Client: How does a binder grip a helical surface where hydrophobic side chains lie among glutamates and lysines? The target is an antibiotic biosynthesis monooxygenase from Sphingobacteriaceae, and the binder is a nanobody.

Target sequence: MITRVVKMTFRPEKAEEFLHIFYETQRVIIHQFEGCEKLDLLCDSKNPDQYFTLSYWRSEEDLENYRSSEYFKKTWPTVRALFSERAQAWTLLPQ

Starting nanobody: EVQLQASGGGLVQPGGSLRLSCAASGITFSDYILSWYRQAPGKQREVVATIYLSGYTYYQDSVEGRFTISRDMAKNTVYLQMNSLKPEDTAVYFCNALSVLKLSEDYWGQGTQVTVSS

Computed backbone of the complex, before any changes:
């Protein structure tokens, strides 16, 4: 089991647009990528333009299957267009 | 058996308008993310606009405010309304449908040429 964390910082007023697309993509990822066990969206309580996705994958191979998919390639530009700065990501192992 | 037929291209003067249409047979658009792409000579194909199942729309920066993607589910057709056209919009335009129920189903239409000539 691995954890993928993605930090996203949105331009002012764009976080709300992101929420509209996130819930559609969350449902697709959970149902179409079997290795994804859970996908959560969190907002920084003190920085309302900063959001984190926490996703839980059975393996790094399952995560890479998603990240290399045509679905990801089509949807990521939509999300990236809303950022004020480059997203950051970590793939984390349990200790 | 699945066919996406794009039409509506042509020659237009700068500032003019065109409406592209893409009609599907063999599939129903209800479970597909729909996009328009374009490819100019010698350049890589690029996304122009996308409409999601929820109705959320994405536009490339260079076309936002000028182009509108829409769909008519009764006609099984996706549209691209192109206003205030510029010579830089000259390209072959392609429609695309990606199934959210089976992500290997990724269908492309034939291109339709759009030429904006000053």
């Amino acid at each position: 089991m691995i954890t993928r964390v993605v930090k996203m910082t949105f331009r002012p007023e764009k976080a709300e647009e992101f929420l509209h697309i996130f819930y559609e993509t969350q449902r697709v990822i959970i149902h179409q990528f079997e290795g994804c066990e859970k996908l959560d969206l969190l907002c920084d309580s003190k920085n309302p333009d900063q959001y984190f996705t926490l996703s839980y994958w059975r393996s790094e191979e399952d995560l890479e299957n998603y990240r290399s998919s045509e679905y990801f390639k089509k949807t990521w530009p939509t999300v990236r267009a809303l950022f004020s700065e480059r997203a950051q990501a970590w793939t984390l192992l349990p200790q | 058996e699945v066919q996406l037929q794009a039409s509506g291209g042509g020659l237009v003067q700068p500032g003019g308008s065109l409406r592209l249409s893409c009609a599907a047979s063999g599939i129903t658009f209800s479970d597909y993310i729909l996009s328009w792409y374009r490819q100019a000579p010698g350049k890589q194909r690029e996304v122009v606009a996308t409409i999601y199942l929820s109705g959320y729309t994405y536009y490339q920066d260079s076309v936002e405010g000028r182009f509108t993607i829409s769909r008519d589910m009764a006609k099984n057709t996706v549209y691209l309304q192109m206003n205030s056209l510029k010579p830089e919009d000259t390209a072959v335009y392609f429609c695309n449908a990606l199934s959210v129920l089976k992500l290997s189903e990724d269908y492309w239409g034939q291109g339709t040429q759009v030429t904006v000539s000053s």

Consultant: It has to cover the nonpolar patches while leaving nearby charges with water or a partner. All structures and binding effects here are computed, and only experiment could confirm them. Numbering is sequential along each chain, rather than by an antibody scheme.

Client: Take the binder's Tyr56 to Lys, Asn96 to Glu and Leu98 to Trp. In CDR2, Tyr56 hydrogen-bonds to the target's Glu17 and lies against Glu17, Ile21 and Thr78. In CDR3, Asn96 hydrogen-bonds to target Lys74, while Leu98 touches Tyr71 and Lys74.

Consultant: Predicted affinity decreases sharply, and no reliable complex emerges. The new charges look complementary on paper, but no single change can be blamed.

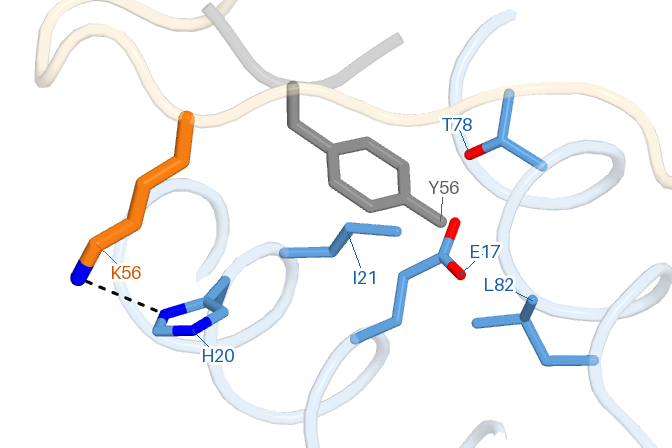
Tyr56 to Lys near Glu17, Ile21 and Thr78, with the old side chain gray, the new one orange and target residues blue. In every panel, a dashed line is a polar contact in that particular model; the text counts only contacts that most of the models share.

Client: What about just Tyr56 to Phe, removing the hydroxyl that meets target Glu17?

Consultant: That is a large predicted loss, with the binding pose left uncertain. In this design, the hydrogen bond may help hold CDR2 in place.

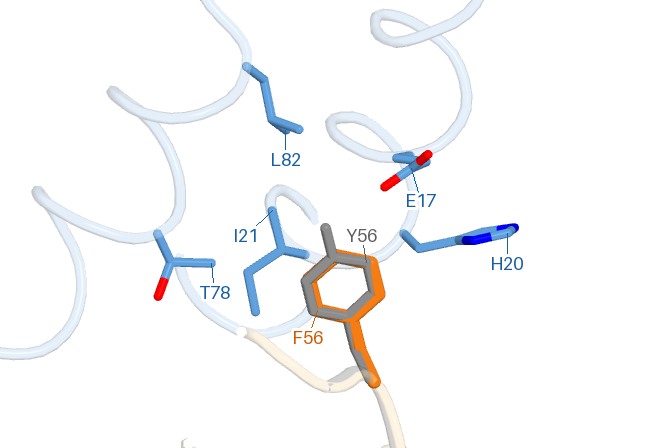
Tyr56 to Phe, laid onto the earlier pose, near target Glu17 and Ile21.

Client: And Ser54 to Gly, Tyr56 to Ala and Tyr58 to Phe, all in CDR2? Besides Tyr56's contacts, Ser54 bonds to target Glu24 through backbone and side chain, and Tyr58 covers Pro77, Thr78 and Ala81.

Consultant: The calculation strongly disfavors this mutant and cannot place it convincingly. Stripping away hydroxyls and a ring together probably leaves too little grip.

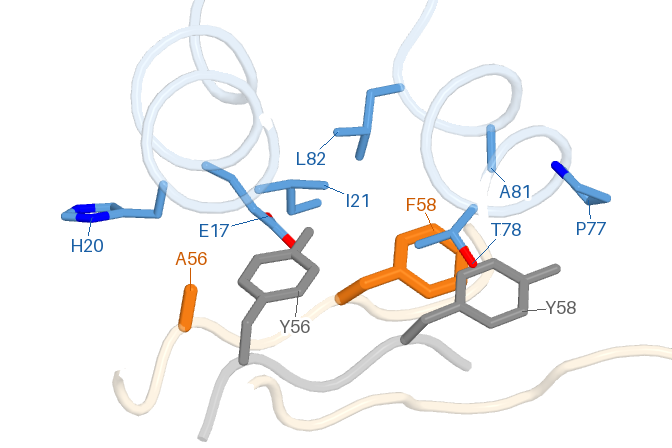
Tyr58 to Phe and Tyr56 to Ala near target Ile21, Thr78 and Ala81.

Client: Suppose Tyr58 to Trp puts a larger ring over the target's Pro77, Thr78 and Ala81.

Consultant: It is expected to reduce affinity. Trp58 bonds to the Thr78 backbone and keeps Thr78 and Ala81, but leaves Pro77. Binder Tyr56 reaches His20, and framework Asp61 pairs with Arg11. However, binder Tyr52 and Tyr56 stop packing against Thr78, and Tyr52 loses its bond to the Lys74 backbone, which may outweigh the gains.

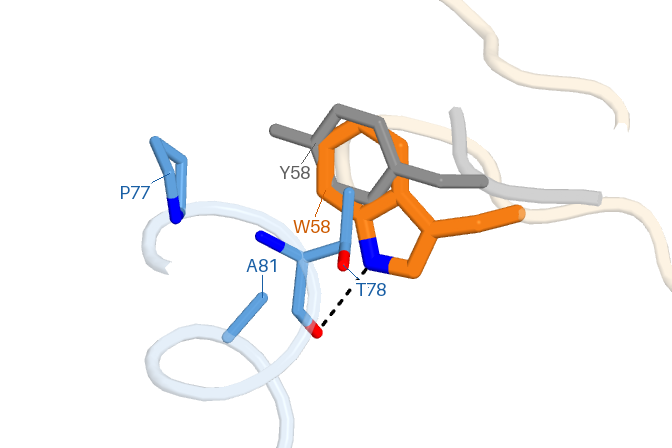
Tyr58 to Trp beside target Pro77, Thr78 and Ala81.

Client: How about Leu101 to Tyr in CDR3? The leucine's backbone bonds to target Gln32.

Consultant: It is predicted to be very damaging, and no dependable pose results. Tyrosine could make the same backbone bond, so the contacts don't explain this.

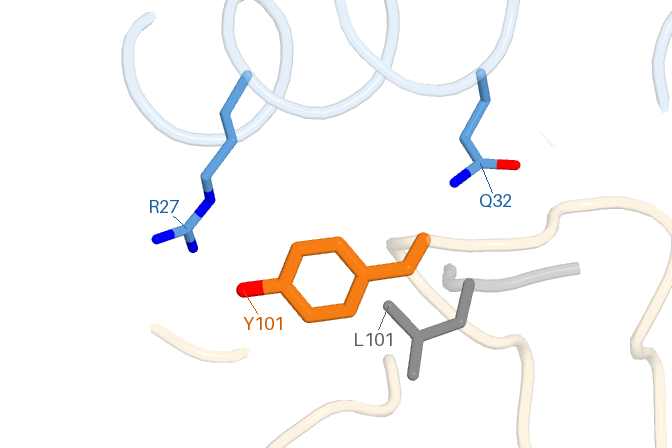
Leu101 to Tyr near target Arg27 and Gln32.

Client: Consider Tyr52 to Met, Asn96 to Asp and Val100 to Trp. Tyr52 sits among the target's Ile21, Glu24, Thr75 and Thr78, bonding to Thr78 and the Lys74 backbone. Asn96 bonds to Lys74, and Val100 touches Val28 with its backbone bonded to Gln32.

Consultant: A large predicted loss follows, with no trustworthy complex. Losing so well connected a tyrosine is one plausible cause, though the other changes could contribute.

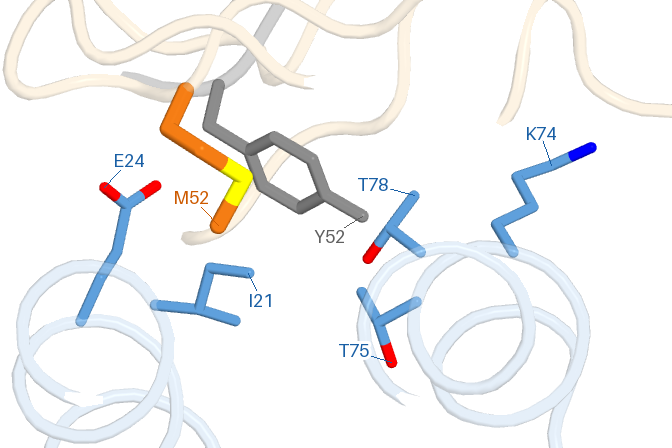
Tyr52 to Met among target Ile21, Glu24, Thr75 and Thr78.

Client: In CDR1, Ile33 rests on target Tyr71. What does Ile33 to Met do?

Consultant: Predicted affinity increases, making this the current lead. Met33 lies against Lys74 and Thr75 instead, and binder Leu103 gains Val28. The longer, unbranched chain may fit better, enough to offset losing the Tyr52 bond to Lys74, the Val100 bond to Gln32 and Tyr56's contact with Thr78.

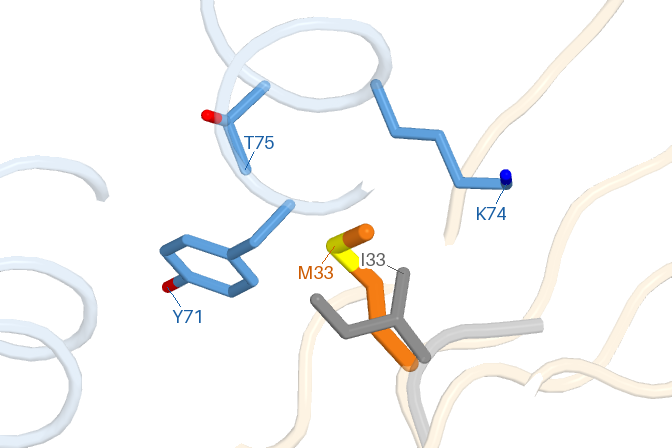
Ile33 to Met beside target Tyr71, Lys74 and Thr75.

Client: Keeping Met33, what about Ser54 to Leu? The serine now holds target Glu24 only through its backbone.

Consultant: The calculation favors it, so it joins the current lead. Leu54 keeps that bond and nestles against Tyr23 and Glu24, although Leu103 leaves Val28. With the serine hydroxyl idle, extra nonpolar contact probably comes cheaply.

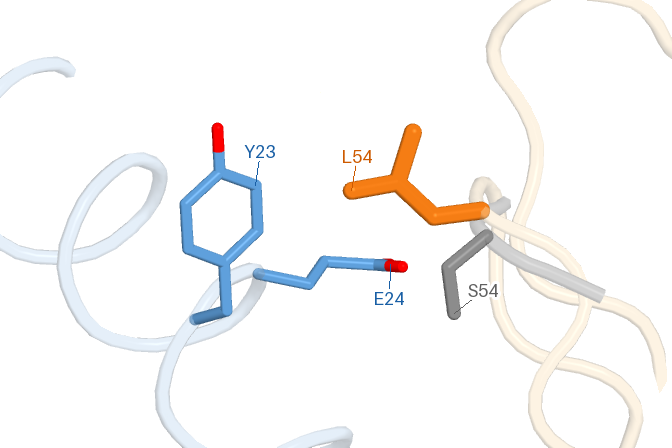
Ser54 to Leu beside target Tyr23 and Glu24.

Client: Now combine Tyr52 to Phe, Tyr56 to Phe and Leu101 to Tyr. These residues bond to the target's Thr78, Glu17 and Gln32, respectively.

Consultant: The mutant is expected to reduce affinity greatly. Tyr101 keeps the backbone bond, but both hydroxyl bonds vanish, Phe52 leaves Ile21, and Phe56 only grazes it. Binder Tyr58 also loses Ala81, while Tyr37 picks up Lys74. CDR2 seems to loosen overall.

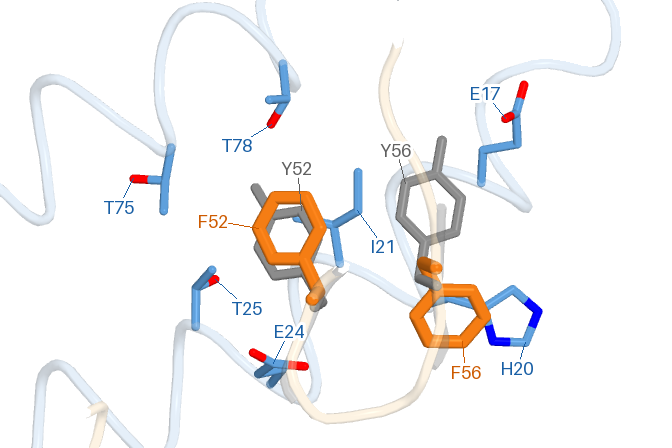
Tyr52 to Phe and Tyr56 to Phe near target Glu17, Ile21 and Thr78.

Client: And Tyr56 to Lys alone? The tyrosine bonds to target Glu17 and now covers Glu17, His20 and Ile21.

Consultant: Predicted affinity falls steeply, and the pose becomes unreliable. A possible salt bridge with Glu17 apparently cannot replace a flat ring across that patch.

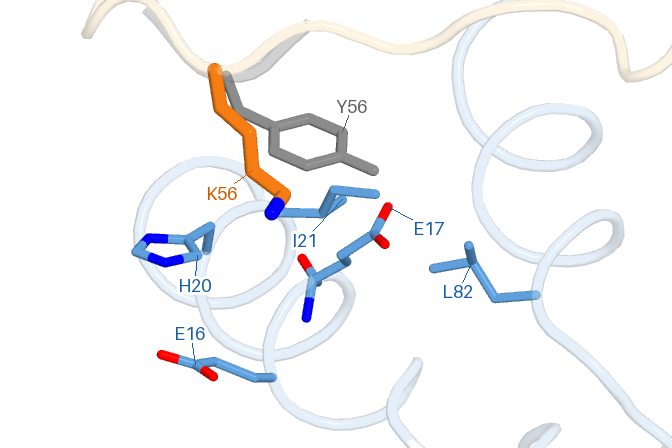
Tyr56 to Lys, laid onto the earlier pose, near target Glu17, His20 and Ile21.

Client: What of Tyr52 to Phe by itself? Tyr52 contacts the target's Ile21, Glu24 and Thr75, and bonds to Thr78.

Consultant: That is a predicted loss. Phe52 touches all of those residues but cannot hydrogen-bond to Thr78, suggesting the hydroxyl matters even when packing survives.

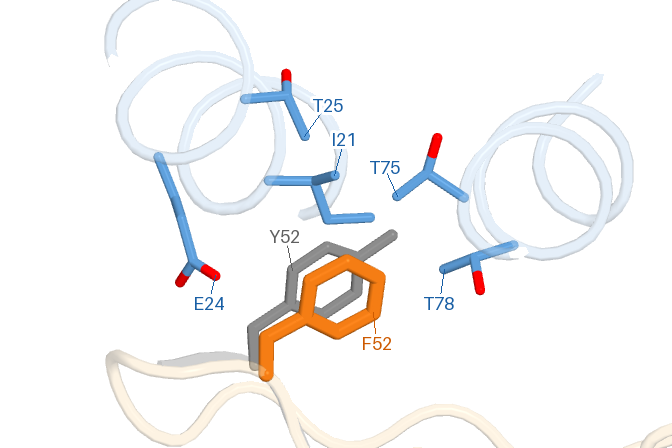
Tyr52 to Phe among target Ile21, Glu24, Thr75 and Thr78.

Client: Leu53 in CDR2 bonds to target Glu24 through its backbone. How does Leu53 to Arg fare?

Consultant: It is disfavored by the calculation. The backbone bond stays and Leu103 regains Val28, but Arg53 forms no salt bridge. The contacts offer no clear reason for the loss.

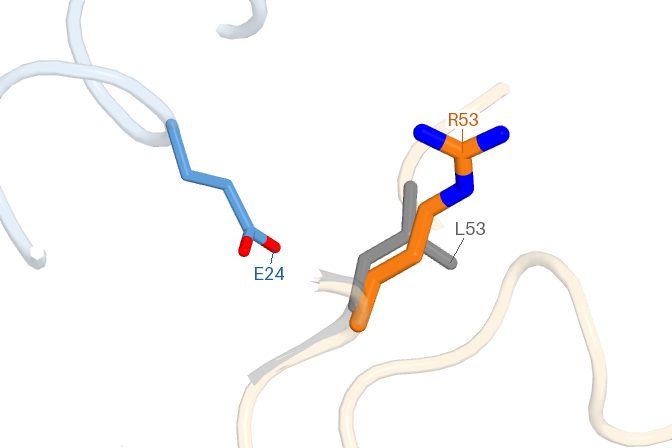
Leu53 to Arg beside target Glu24.

Client: Take Leu54 to Ser, Tyr56 to Phe and Tyr58 to Trp together. Leu54 lies against the target's Tyr23 and Glu24, Tyr56 bonds to Glu17 while covering His20 and Ile21, and Tyr58 touches Thr78 and Ala81.

Consultant: This mutant is expected to enhance affinity and becomes the current lead, retaining Met33. Ser54 gives up Tyr23 but bonds to Glu24 through both side chain and backbone. Phe56 keeps its packing without the Glu17 bond, Trp58 adds a bond to the Thr78 backbone, and Val100 recovers Gln32. Phe56 and Trp58 each fare poorly alone in the starting design, so their value seems to depend on their neighbours.

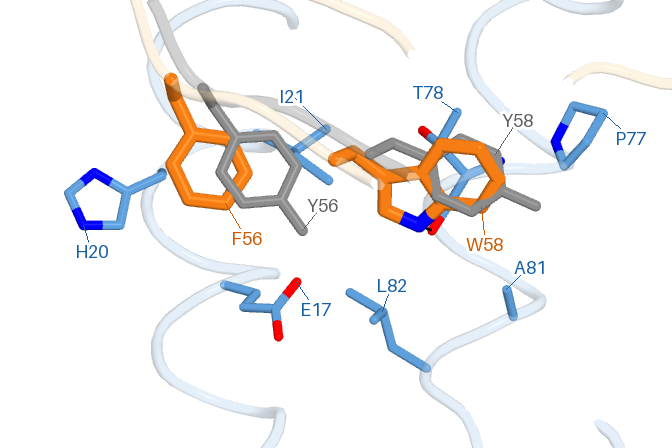
Tyr58 to Trp and Tyr56 to Phe near target His20, Ile21, Thr78 and Ala81.

Client: What if Trp58 to Tyr restores the original residue there? The tryptophan covers target Thr78 and Ala81 and bonds to the Thr78 backbone.

Consultant: The predicted loss is large. Tyr58 adds Pro77 but lacks that bond. Despite some new packing by Tyr52 and Leu103, Phe56 loses His20, and the framework salt bridges from Asp61 to target Arg11 and Glu64 to target Lys14 disappear. Trp58 appears to secure this whole side of the interface.

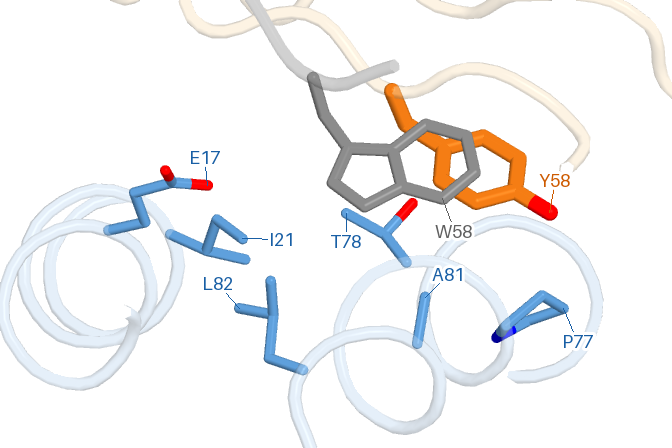
Trp58 to Tyr beside target Pro77, Thr78 and Ala81.

Client: And Ser54 to His, where the serine's backbone and hydroxyl both hold target Glu24?

Consultant: It is predicted to be severely damaging, with no credible pose. Leucine fits here in an earlier lead, so size alone is an unlikely explanation. The rigid, polar ring may be a poor match.

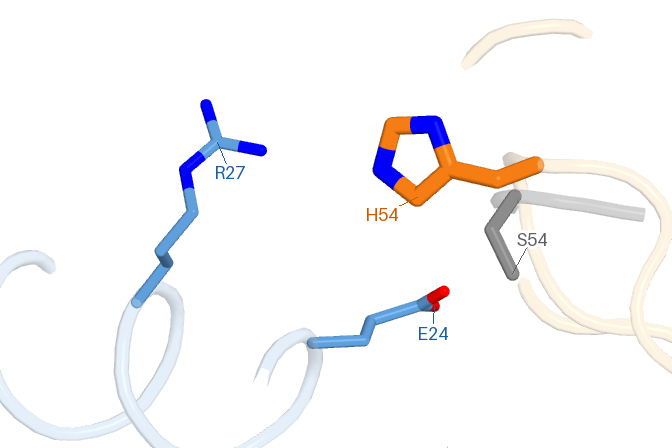
Ser54 to His, laid onto the earlier pose, near target Glu24 and Arg27.

Client: Asn96 now rests against target Lys74. What happens with Asn96 to Gln?

Consultant: Predicted affinity drops heavily, and the binder's placement is uncertain. The amide is unchanged, so the extra methylene may crowd the lysine.

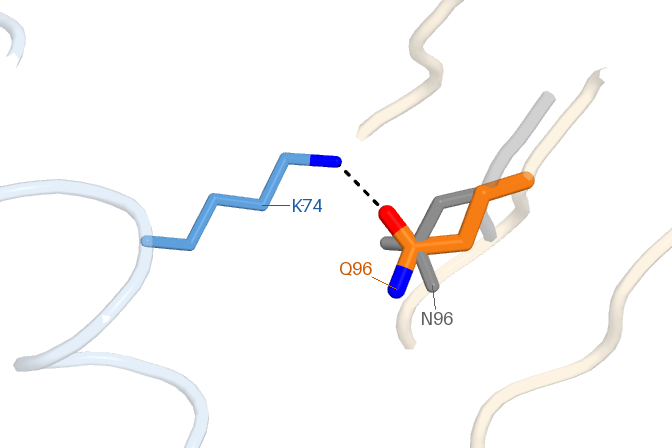
Asn96 to Gln beside target Lys74.

Client: Consider Tyr52 to Asn, Phe56 to Leu and Leu98 to Phe. Tyr52 bonds to target Thr78 amid Ile21, Glu24 and Thr75, Phe56 covers Glu17, His20 and Ile21, and Leu98 touches Tyr71 and Lys74.

Consultant: The calculation weighs heavily against this mutant and settles on no firm pose. Removing both rings around Ile21 could be responsible, but their effect cannot be separated from that of Phe98.

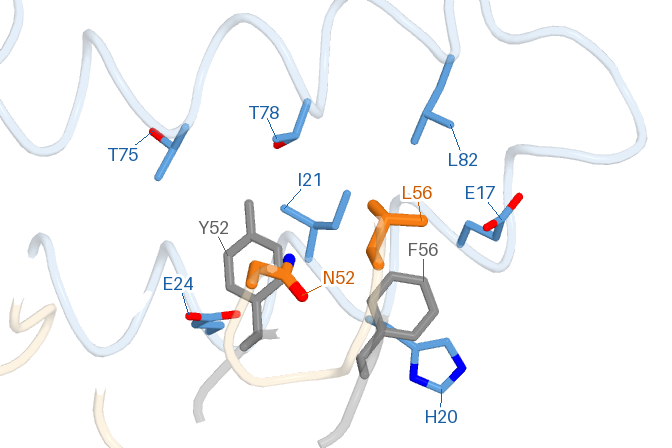
Tyr52 to Asn and Phe56 to Leu near target His20, Ile21 and Thr78.

Client: In CDR3, Asp106 pairs with target Lys74 but sits near the like-charged Glu70. What about Asp106 to Asn?

Consultant: That is expected to reduce affinity substantially. Asn106 hydrogen-bonds to Glu70, but the salt bridge goes. Lys74 leaves binder Asn96 and bonds to Ser35 and the Met33 backbone, while Met33 gains Tyr71. The charge pair is probably worth more than the repulsion costs.

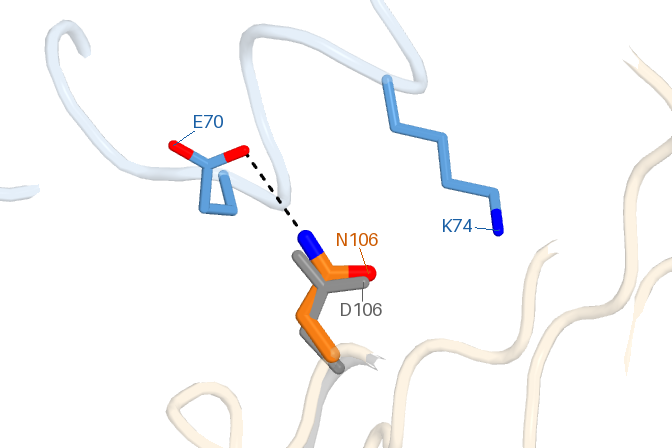
Asp106 to Asn beside target Glu70 and Lys74.

Client: Which design comes out best, and what does this target want?

Consultant: The best carries Ile33 to Met, Tyr56 to Phe and Tyr58 to Trp, with Ser54 restored. It has a confidently modelled interface and a large predicted gain over the start.

Final nanobody: EVQLQASGGGLVQPGGSLRLSCAASGITFSDYMLSWYRQAPGKQREVVATIYLSGFTWYQDSVEGRFTISRDMAKNTVYLQMNSLKPEDTAVYFCNALSVLKLSEDYWGQGTQVTVSS

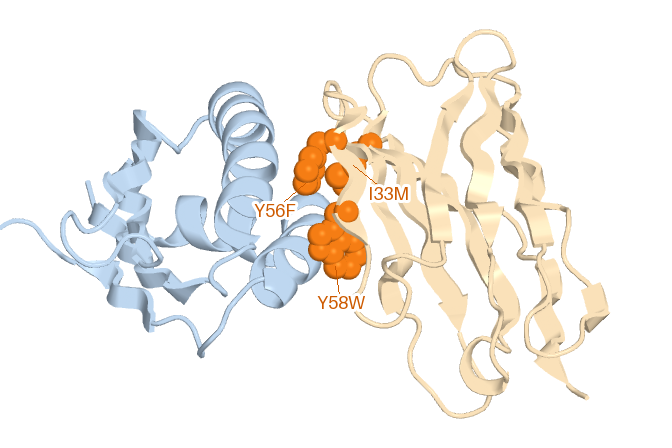
The whole final complex, with the target pale blue, the binder pale orange and side chains that differ from the start as orange spheres.

The predictions favor an aromatic CDR2 with well-placed hydrogen bonds. Tyr52 needs its hydroxyl for target Thr78, and position 56 wants a ring over His20 and Ile21, with phenylalanine favored only alongside Trp58. That tryptophan bonds to the Thr78 backbone and appears to support the framework salt bridges. Positions 53 and 54 hold Glu24 through their backbones, with serine or, in one setting, leucine at 54.

Around target Lys74, they favor flexible Met33, short Asn96 and negatively charged Asp106. The aliphatic Leu98, Val100 and Leu103 cover Tyr71, Val28 and Phe33, while the backbone at 100 and 101 holds Gln32.

They argue against positive charges at 53 or 56 despite the nearby glutamates, and against histidine at 54, glutamine at 96, tyrosine at 101 and neutralizing Asp106. They also favor judging neighbouring changes together, since a residue disfavored in one setting can be advantageous in another.